# Reading a binder interface, replacement by replacement

The target is a VOC family protein from Jeotgalibacillus.

Target sequence: MKLKMLTIFVTDFERAISFYRDLLDWKLLEQDDYHLAFNAFGTEVHCYLAEKNTSPGDYSNEARTVFVFEVNDIDQKMHEMLEKDITFLHTKPNQNSFSKYAAFVDPFGNVHEICEMLKTP

Starting minibinder: SGYSDEEVRRGAETVQEWSPDPDDDVFLKVLNAAATLAQILGRRLTPEERERARRRAREIFAEMARAAQ

Folding the sequences together gives this model.
């Protein structure tokens, strides 16, 4: 089996469009009463309605899946997203052996990450 | 204004809880506190609201730093 698409559960389609299309520049491909489809710079992302928002919880201490979006300059991108009132769970990028990364939250409590891949010597 | 001082403080305390490292960049914490206020309110801030919230968050982080002494 191979990964076909990503799914995000949201509680309001207009809020989801405001966040993912208007703030994150994803392309809205399709909208009906039960479903949104976006192109997130080459990745297909679908939104479905849920009854309740979630919370970031204890993000890195709870078992969960997060989507990670690559950016060229994480410090600049984080600043741009903060100017758009997007909340981060980190005050500065974290670093591991291959990337810098920071987690942000959508209006529904879903957690995602942005990352900048480190260049190897 | 469309928000209270208590809401700004809640945003700043949330950022501090997520990012407690004393070496963290205060400028980025201030930006994040205002963004967290917007999340709490469920709307974007106006430019004036954002500037005011950032100014207040800076004061709150300074208070927290003194209280930790």
């Amino acid at each position: 089996m191979k990964l076909k698409m990503l799914t995000i559960f949201v509680t309001d389609f207009e809020r989801a469009i405001s966040f993912y299309r208007d703030l994150l520049d994803w392309k809205l491909l399709e909208q009906d009463d039960y479903h949104l489809a976006f192109n997130a710079f080459g990745t297909e992302v679908h939104c479905y309605l849920a009854e309740k928002n979630t919370s970031p919880g204890d993000y890195s201490n709870e078992a969960r899946t997060v989507f990670v979006f690559e950016v060229n300059d994480i410090d600049q991108k984080m600043h741009e997203m903060l100017e758009k009132d997007i909340t981060f769970l980190h005050t500065k990028p974290n670093q591991n052996s291959f990337s810098k990364y920071a987690a942000f939250v959508d209006p529904f409590g879903n957690v995602h990450e942005i990352c900048e891949m480190l260049k190897t010597p | 204004s469309g928000y209270s001082d208590e809401e700004v403080r809640r945003g700043a305390e949330t950022v501090q809880e997520w990012s407690p490292d004393p070496d963290d960049d205060v400028f980025l914490k201030v930006l994040n506190a205002a963004a967290t206020l917007a999340q709490i309110l469920g709307r974007r801030l106006t430019p004036e609201e954002r500037e005011r919230a950032r100014r207040r968050a800076r004061e709150i982080f300074a208070e927290m730093a003194r209280a930790a002494q």

Structures and outcomes here are computed rather than measured, with each effect found by comparing how the predicted interfaces score.

## Trial 1

What does L45G do, in the loop after the binder's second helix? Predicted affinity falls, and the starting design remains the working design.

Leu45 packs against the target's Asp85 and hydrogen-bonds to it through the backbone. With glycine, the binder can no longer be placed reliably. Glycine could still offer that backbone bond, so the likelier losses are the side-chain packing and the stiffness of the loop.

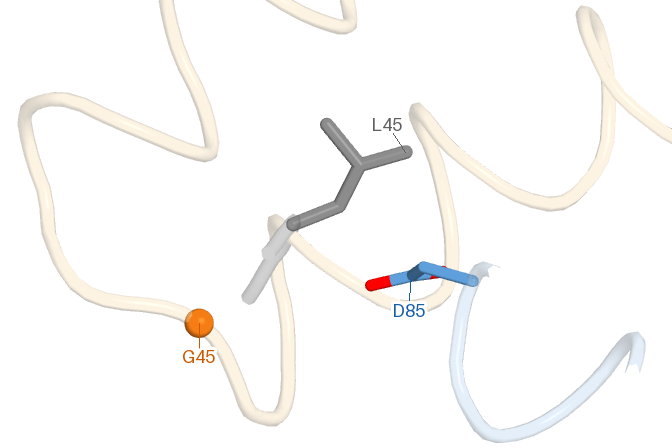
L45G laid onto the earlier design's pose beside target Asp85, with the old side chain gray, the new one orange and target residues blue. Only one of the repeated predictions is pictured each time, with dashes for its possible hydrogen bonds; the text follows the consensus of the predictions, so the two can differ.

## Trial 2

What if the second helix takes N32I and Q39F together? The result is expected to be a stronger binder and becomes the working design.

Asn32 touches the target's Leu82 and Phe88 and hydrogen-bonds to the Phe88 backbone, whereas Ile32 rests on target Leu82 and Thr91. Gln39 bonds to the target's Asp106 backbone, whereas Phe39 lies against target Thr87 and Val105. Binder Thr36 also gains a hydrogen bond to target Thr87 as Ala35 loses one. Burying nonpolar surface plausibly repays the lost bonds, though neither replacement can be credited alone.

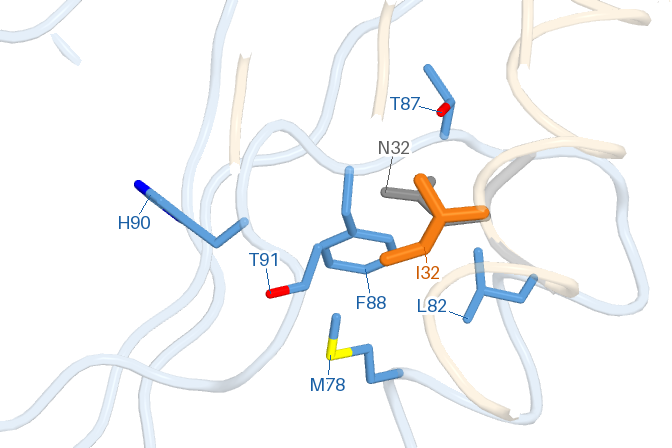
N32I among target residues including Leu82, Phe88 and Thr91.

## Trial 3

How do L31E and F39L fare on the same helix? The pair is inferior by the score and is dropped.

Glu31 still touches the target's Leu82, as Leu31 does, but brings a negative charge close to target Glu83. Leu39 keeps target Val105 and touches Pro107 in place of Thr87. Charge repulsion, a smaller nonpolar side chain, or both could be responsible.

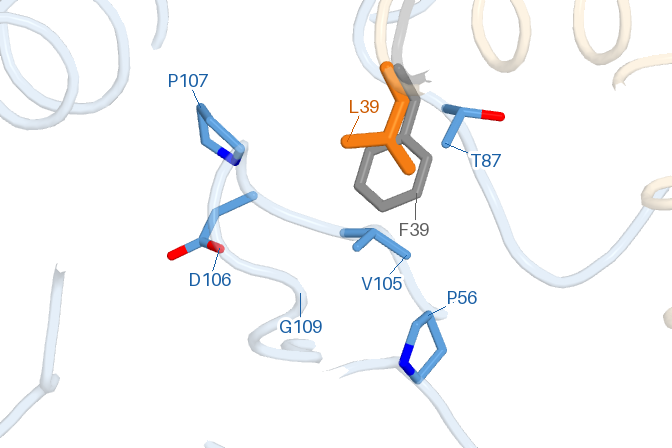
F39L near target Thr87, Val105 and Pro107.

## Trial 4

And I32N with F39R, again on the second helix? Predicted affinity falls, so Ile32 and Phe39 stay.

Asn32 recovers its hydrogen bond to the target's Phe88 backbone but gives up target Thr91. Arg39 keeps target Val105, leaves Thr87 and bonds to the Asp106 backbone. This roughly reverses trial 2, and suggests that these bonds do not cover the cost of taking polar groups out of water.

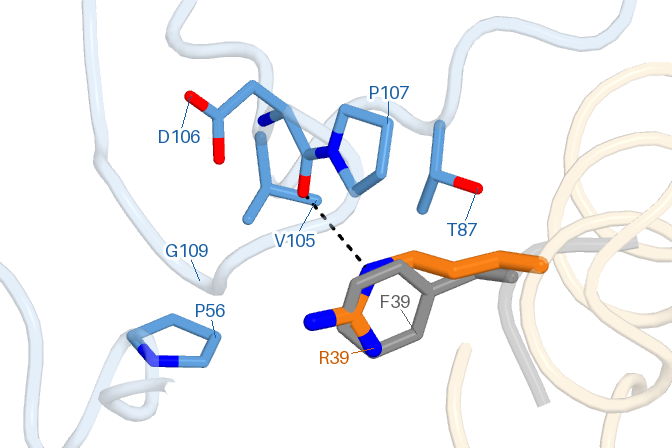
F39R near target Thr87, Val105 and Asp106.

## Trial 5

Suppose I32N is paired with T36I, one helical turn along? Predicted affinity drops sharply, and the working design stands.

The variant has no dependable bound arrangement. It gives up Ile32, which lies on the target's Leu82 and Thr91, and Thr36, which hydrogen-bonds to target Thr87. Isoleucine branches like threonine but lacks its hydroxyl. Since Asn32 is compatible with a bound structure in trial 4, suspicion falls on T36I, though it is not tested alone.

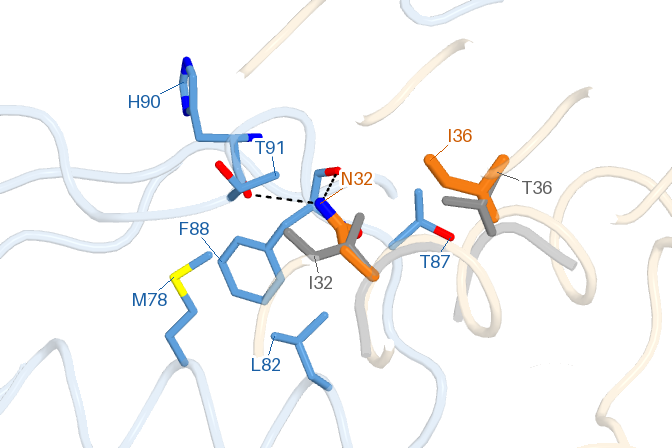
I32N and T36I near target Leu82, Thr87, Phe88 and Thr91.

## Trial 6

What comes of A38H, late in the second helix? This variant is expected to be a much weaker binder and is set aside.

Ala38 sits against the target's Asp85, and with histidine the predicted docking becomes uncertain. An imidazole can pair with a carboxylate, but only given room. Where a methyl group already reaches the target, a ring probably crowds it.

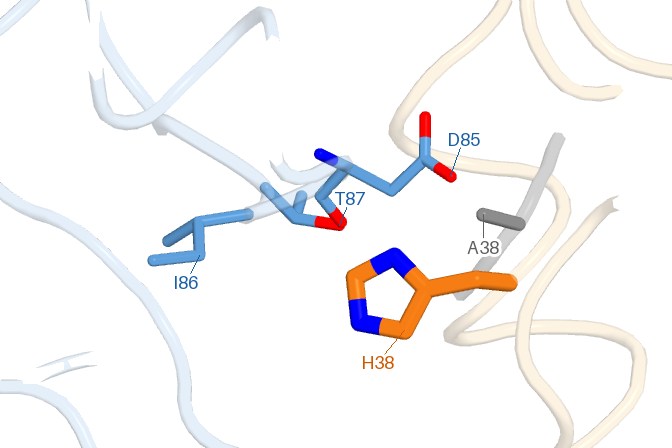
A38H beside target Asp85, Ile86 and Thr87.

## Trial 7

Back in the loop, what about L45F? It is far inferior by the score, and Leu45 stays.

Leucine's packing and backbone bond with the target's Asp85 give way to a complex too uncertain to read. Glycine and phenylalanine have now both lowered the score, so nonpolar bulk alone seems insufficient. The loop may need leucine's particular size and shape to hold its backbone toward that aspartate.

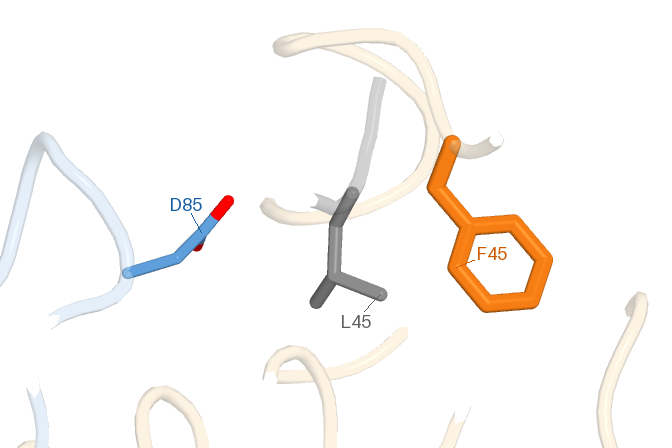
L45F laid onto the earlier design's pose beside target Asp85.

## Trial 8

How does the second helix respond to A35G? Predicted affinity falls steeply, and the replacement is discarded.

Ala35 nestles against the target's Asp85 and Thr87, while the glycine variant finds no convincing placement. Only a methyl group is removed, but it probably does two jobs: filling space at the interface and favoring a helical backbone.

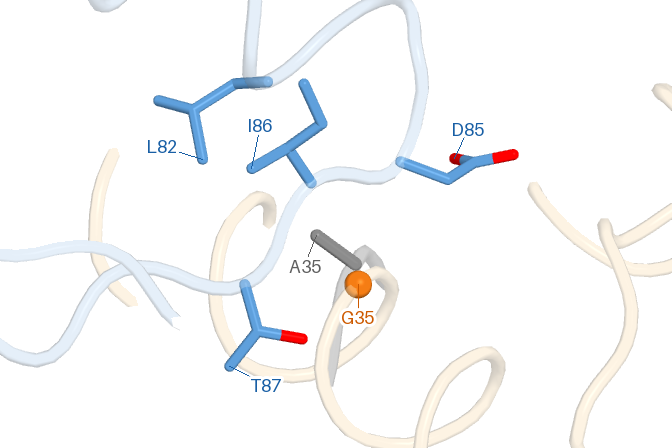
A35G near target Leu82, Asp85 and Thr87.

## Trial 9

What follows from S19T, in the loop after the first helix, together with F39L? A weaker binder is expected, and neither is kept.

Ser19 hydrogen-bonds to the target's Thr91; Thr19 touches target His90 and Thr91 but makes no such bond. Leu39 retains target Thr87 and exchanges Val105 for Pro107. Both variants carrying Leu39 score lower, hinting that the aromatic ring fits better, although each includes another replacement.

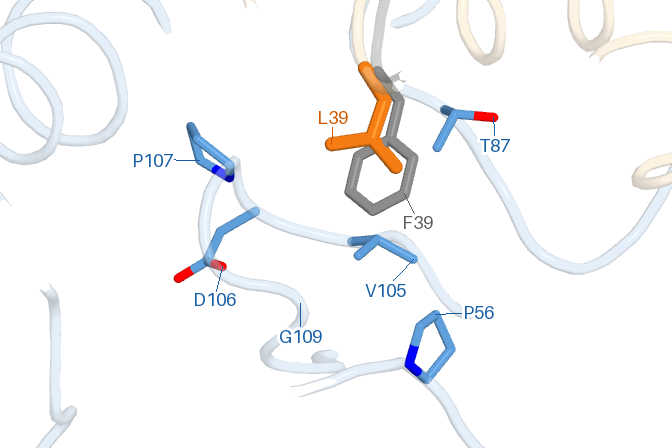
F39L with target Thr87, Val105 and Pro107 nearby.

## Trial 10

What happens with A35R and A38K on the second helix? Predicted affinity falls a long way, so both alanines remain.

Each alanine touches the target's Asp85, and Ala35 also meets target Thr87. Positive charges might seem natural partners for an aspartate, yet no trustworthy complex emerges. The helix probably lies too close to the target here to accommodate long side chains.

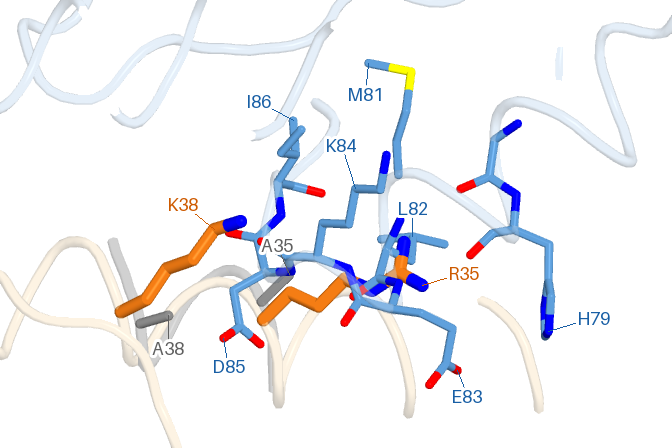
A35R and A38K laid onto the earlier design's pose near target Leu82, Glu83 and Asp85.

## Trial 11

What does S19N do by itself in the first loop? Predicted affinity rises, and Asn19 joins the working design.

Where Ser19 engages only the target's Thr91, Asn19 hydrogen-bonds to the backbones of target Leu89 and Thr91 and packs against His90 and Thr91. Binder Trp18 also picks up target Pro56. An amide reaches farther than the hydroxyl of serine or threonine and offers separate donor and acceptor groups, which likely suits this stretch of backbone.

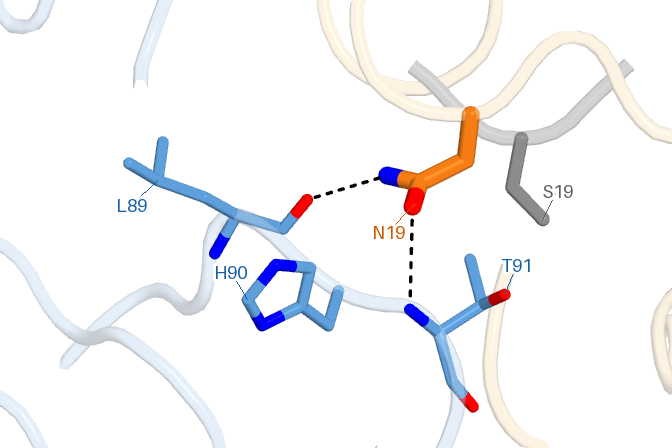
S19N beside target Leu89, His90 and Thr91.

## Trial 12

How about R44N in the second loop, with R54K in the third helix? The variant is far inferior by the score and goes no further.

Arg44 packs on the target's Leu23, Lys84 and Asp85, bonds to the Glu83 backbone and forms a salt bridge with Asp85. Arg54 pairs with target Glu83. After the replacements, the binder's position is unresolved. Asparagine lacks arginine's reach and charge, while lysine keeps the charge without the broad guanidinium group. Either loss could matter.

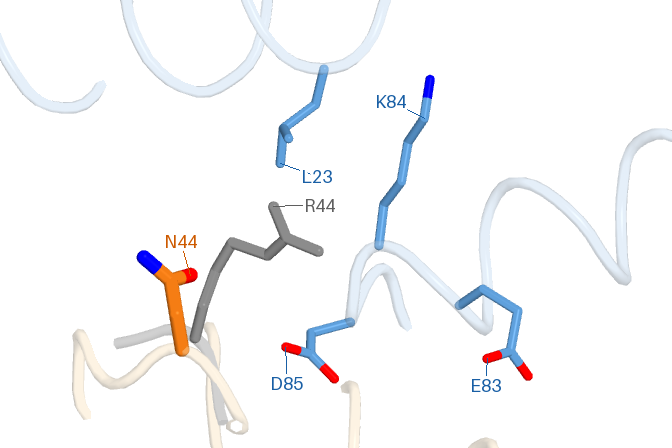
R44N laid onto the earlier design's pose near target Leu23, Glu83, Lys84 and Asp85.

## Trial 13

Where do K29R and F39V, both in the second helix, lead? To an expected binder far weaker than the working design, which is unchanged.

Lys29 touches the target's Thr91, and Phe39 by now spans target Thr87, Val105, Pro107 and Gly109. The variant yields no reliable contacts to compare. Valine is probably too short to cover that patch and is less suited to a helix, but Arg29 may contribute too.

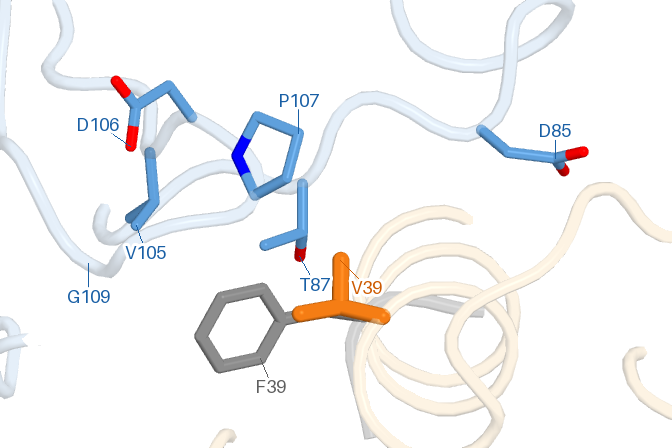
F39V laid onto the earlier design's pose near target Thr87, Val105, Pro107 and Gly109.

## Trial 14

What of W18F in the first helix and F27E in the second? Together they are superior by the score, and both are carried forward.

Trp18 touches the target's Pro56 and Leu89, while Phe18 keeps only Leu89. Position 27 has no lasting contact with the target in either form. Binder Asn19 gains a hydrogen bond to target Thr91 as binder Asp24 loses one. These contacts do not explain the gain, which could come from either replacement.

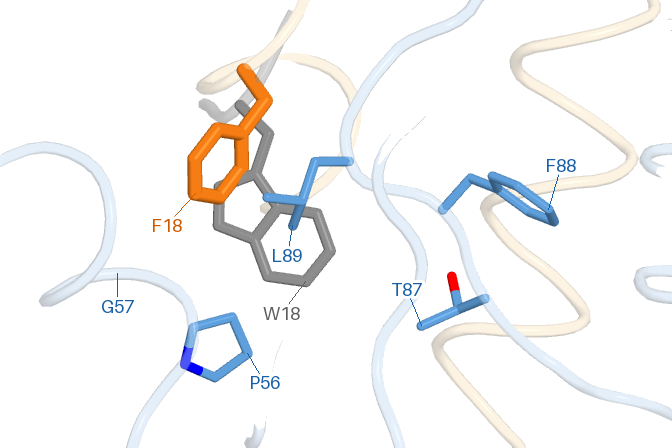
W18F near target Pro56, Phe88 and Leu89.

## Trial 15

What if D21E in the first loop accompanies L28M and A34S in the second helix? Predicted affinity rises, and all three enter the working design.

Leu28 touches the target's Thr91; the longer, more flexible Met28 also reaches target His79. Positions 21 and 34 make no persistent target contact before or after. Binder Phe18 gains a backbone bond to target His90, while Asn19 loses its latest bond to Thr91 and Arg44 loses its packing on Asp85. Methionine's reach is a plausible explanation, but it is not isolated.

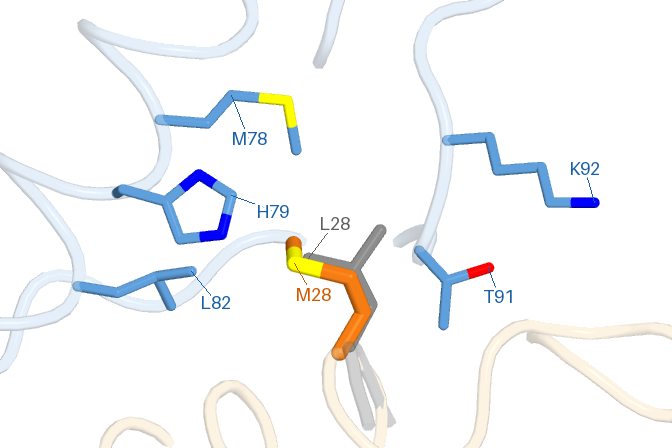
L28M near target His79, Leu82 and Thr91.

## Trial 16

How do G42A and R44F in the second loop fare with R50K in the third helix? Predicted affinity falls heavily, and none is adopted.

Gly42 bonds through its backbone to the target's Arg15. Arg44 bonds to the backbones of target Glu83 and Lys84 and, like Arg50, forms a salt bridge with target Asp85. The variant has no well-defined binding position. Alanine may restrict the loop's turn, phenylalanine cannot supply arginine's polar interactions, and lysine alters the salt-bridge geometry. Their shares cannot be separated.

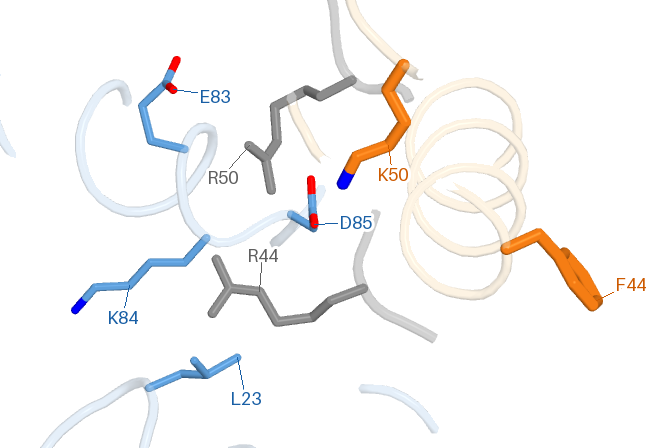
R44F and R50K laid onto the earlier design's pose near target Leu23, Glu83, Lys84 and Asp85.

## What this target wants

The best design is that of trial 15, carrying W18F, S19N, D21E, F27E, L28M, N32I, A34S and Q39F. It is far superior to the start by the score, and its interface is predicted with confidence.

Final sequence: SGYSDEEVRRGAETVQEFNPEPDDDVEMKVLIASATLAFILGRRLTPEERERARRRAREIFAEMARAAQ

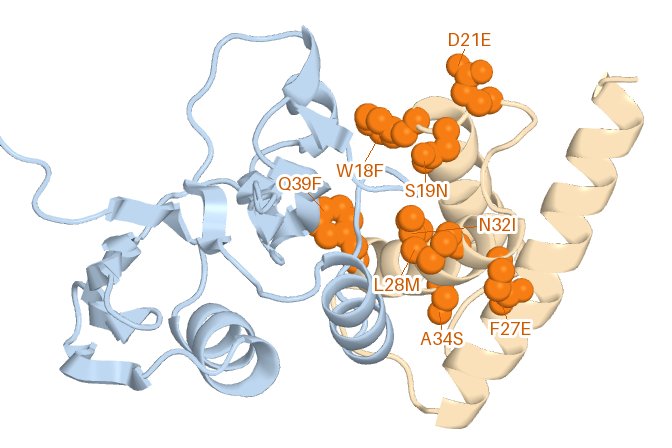
The final complex, with the target pale blue, the binder pale orange and side chains that differ from the start as orange spheres.

The predictions favor a largely nonpolar face on the binder's second helix: Met28, Leu31 and Ile32 around the target's His79, Leu82 and Thr91, and aromatic Phe39 over target Pro56, Val105, Pro107 and Gly109. Between them, they favor small alanines at 35 and 38 against target Asp85, with the Thr36 hydroxyl bonding to target Thr87.

On one flank, the favored binder offers the Asn19 amide to the target's Leu89 and Thr91 backbone, with Phe18 packing alongside. On the other, it keeps Leu45 against target Asp85, Gly42 in the loop, and Arg44, Arg50 and Arg54 facing target Glu83 and Asp85.

The clearest things to avoid, each tested alone, are glycine at binder position 35, histidine at 38, and glycine or phenylalanine at 45. Combined replacements also argue, less directly, against an acid at 31, losing the hydroxyl at 36, long side chains at 35 and 38, giving up the ring at 39, and replacing those arginines.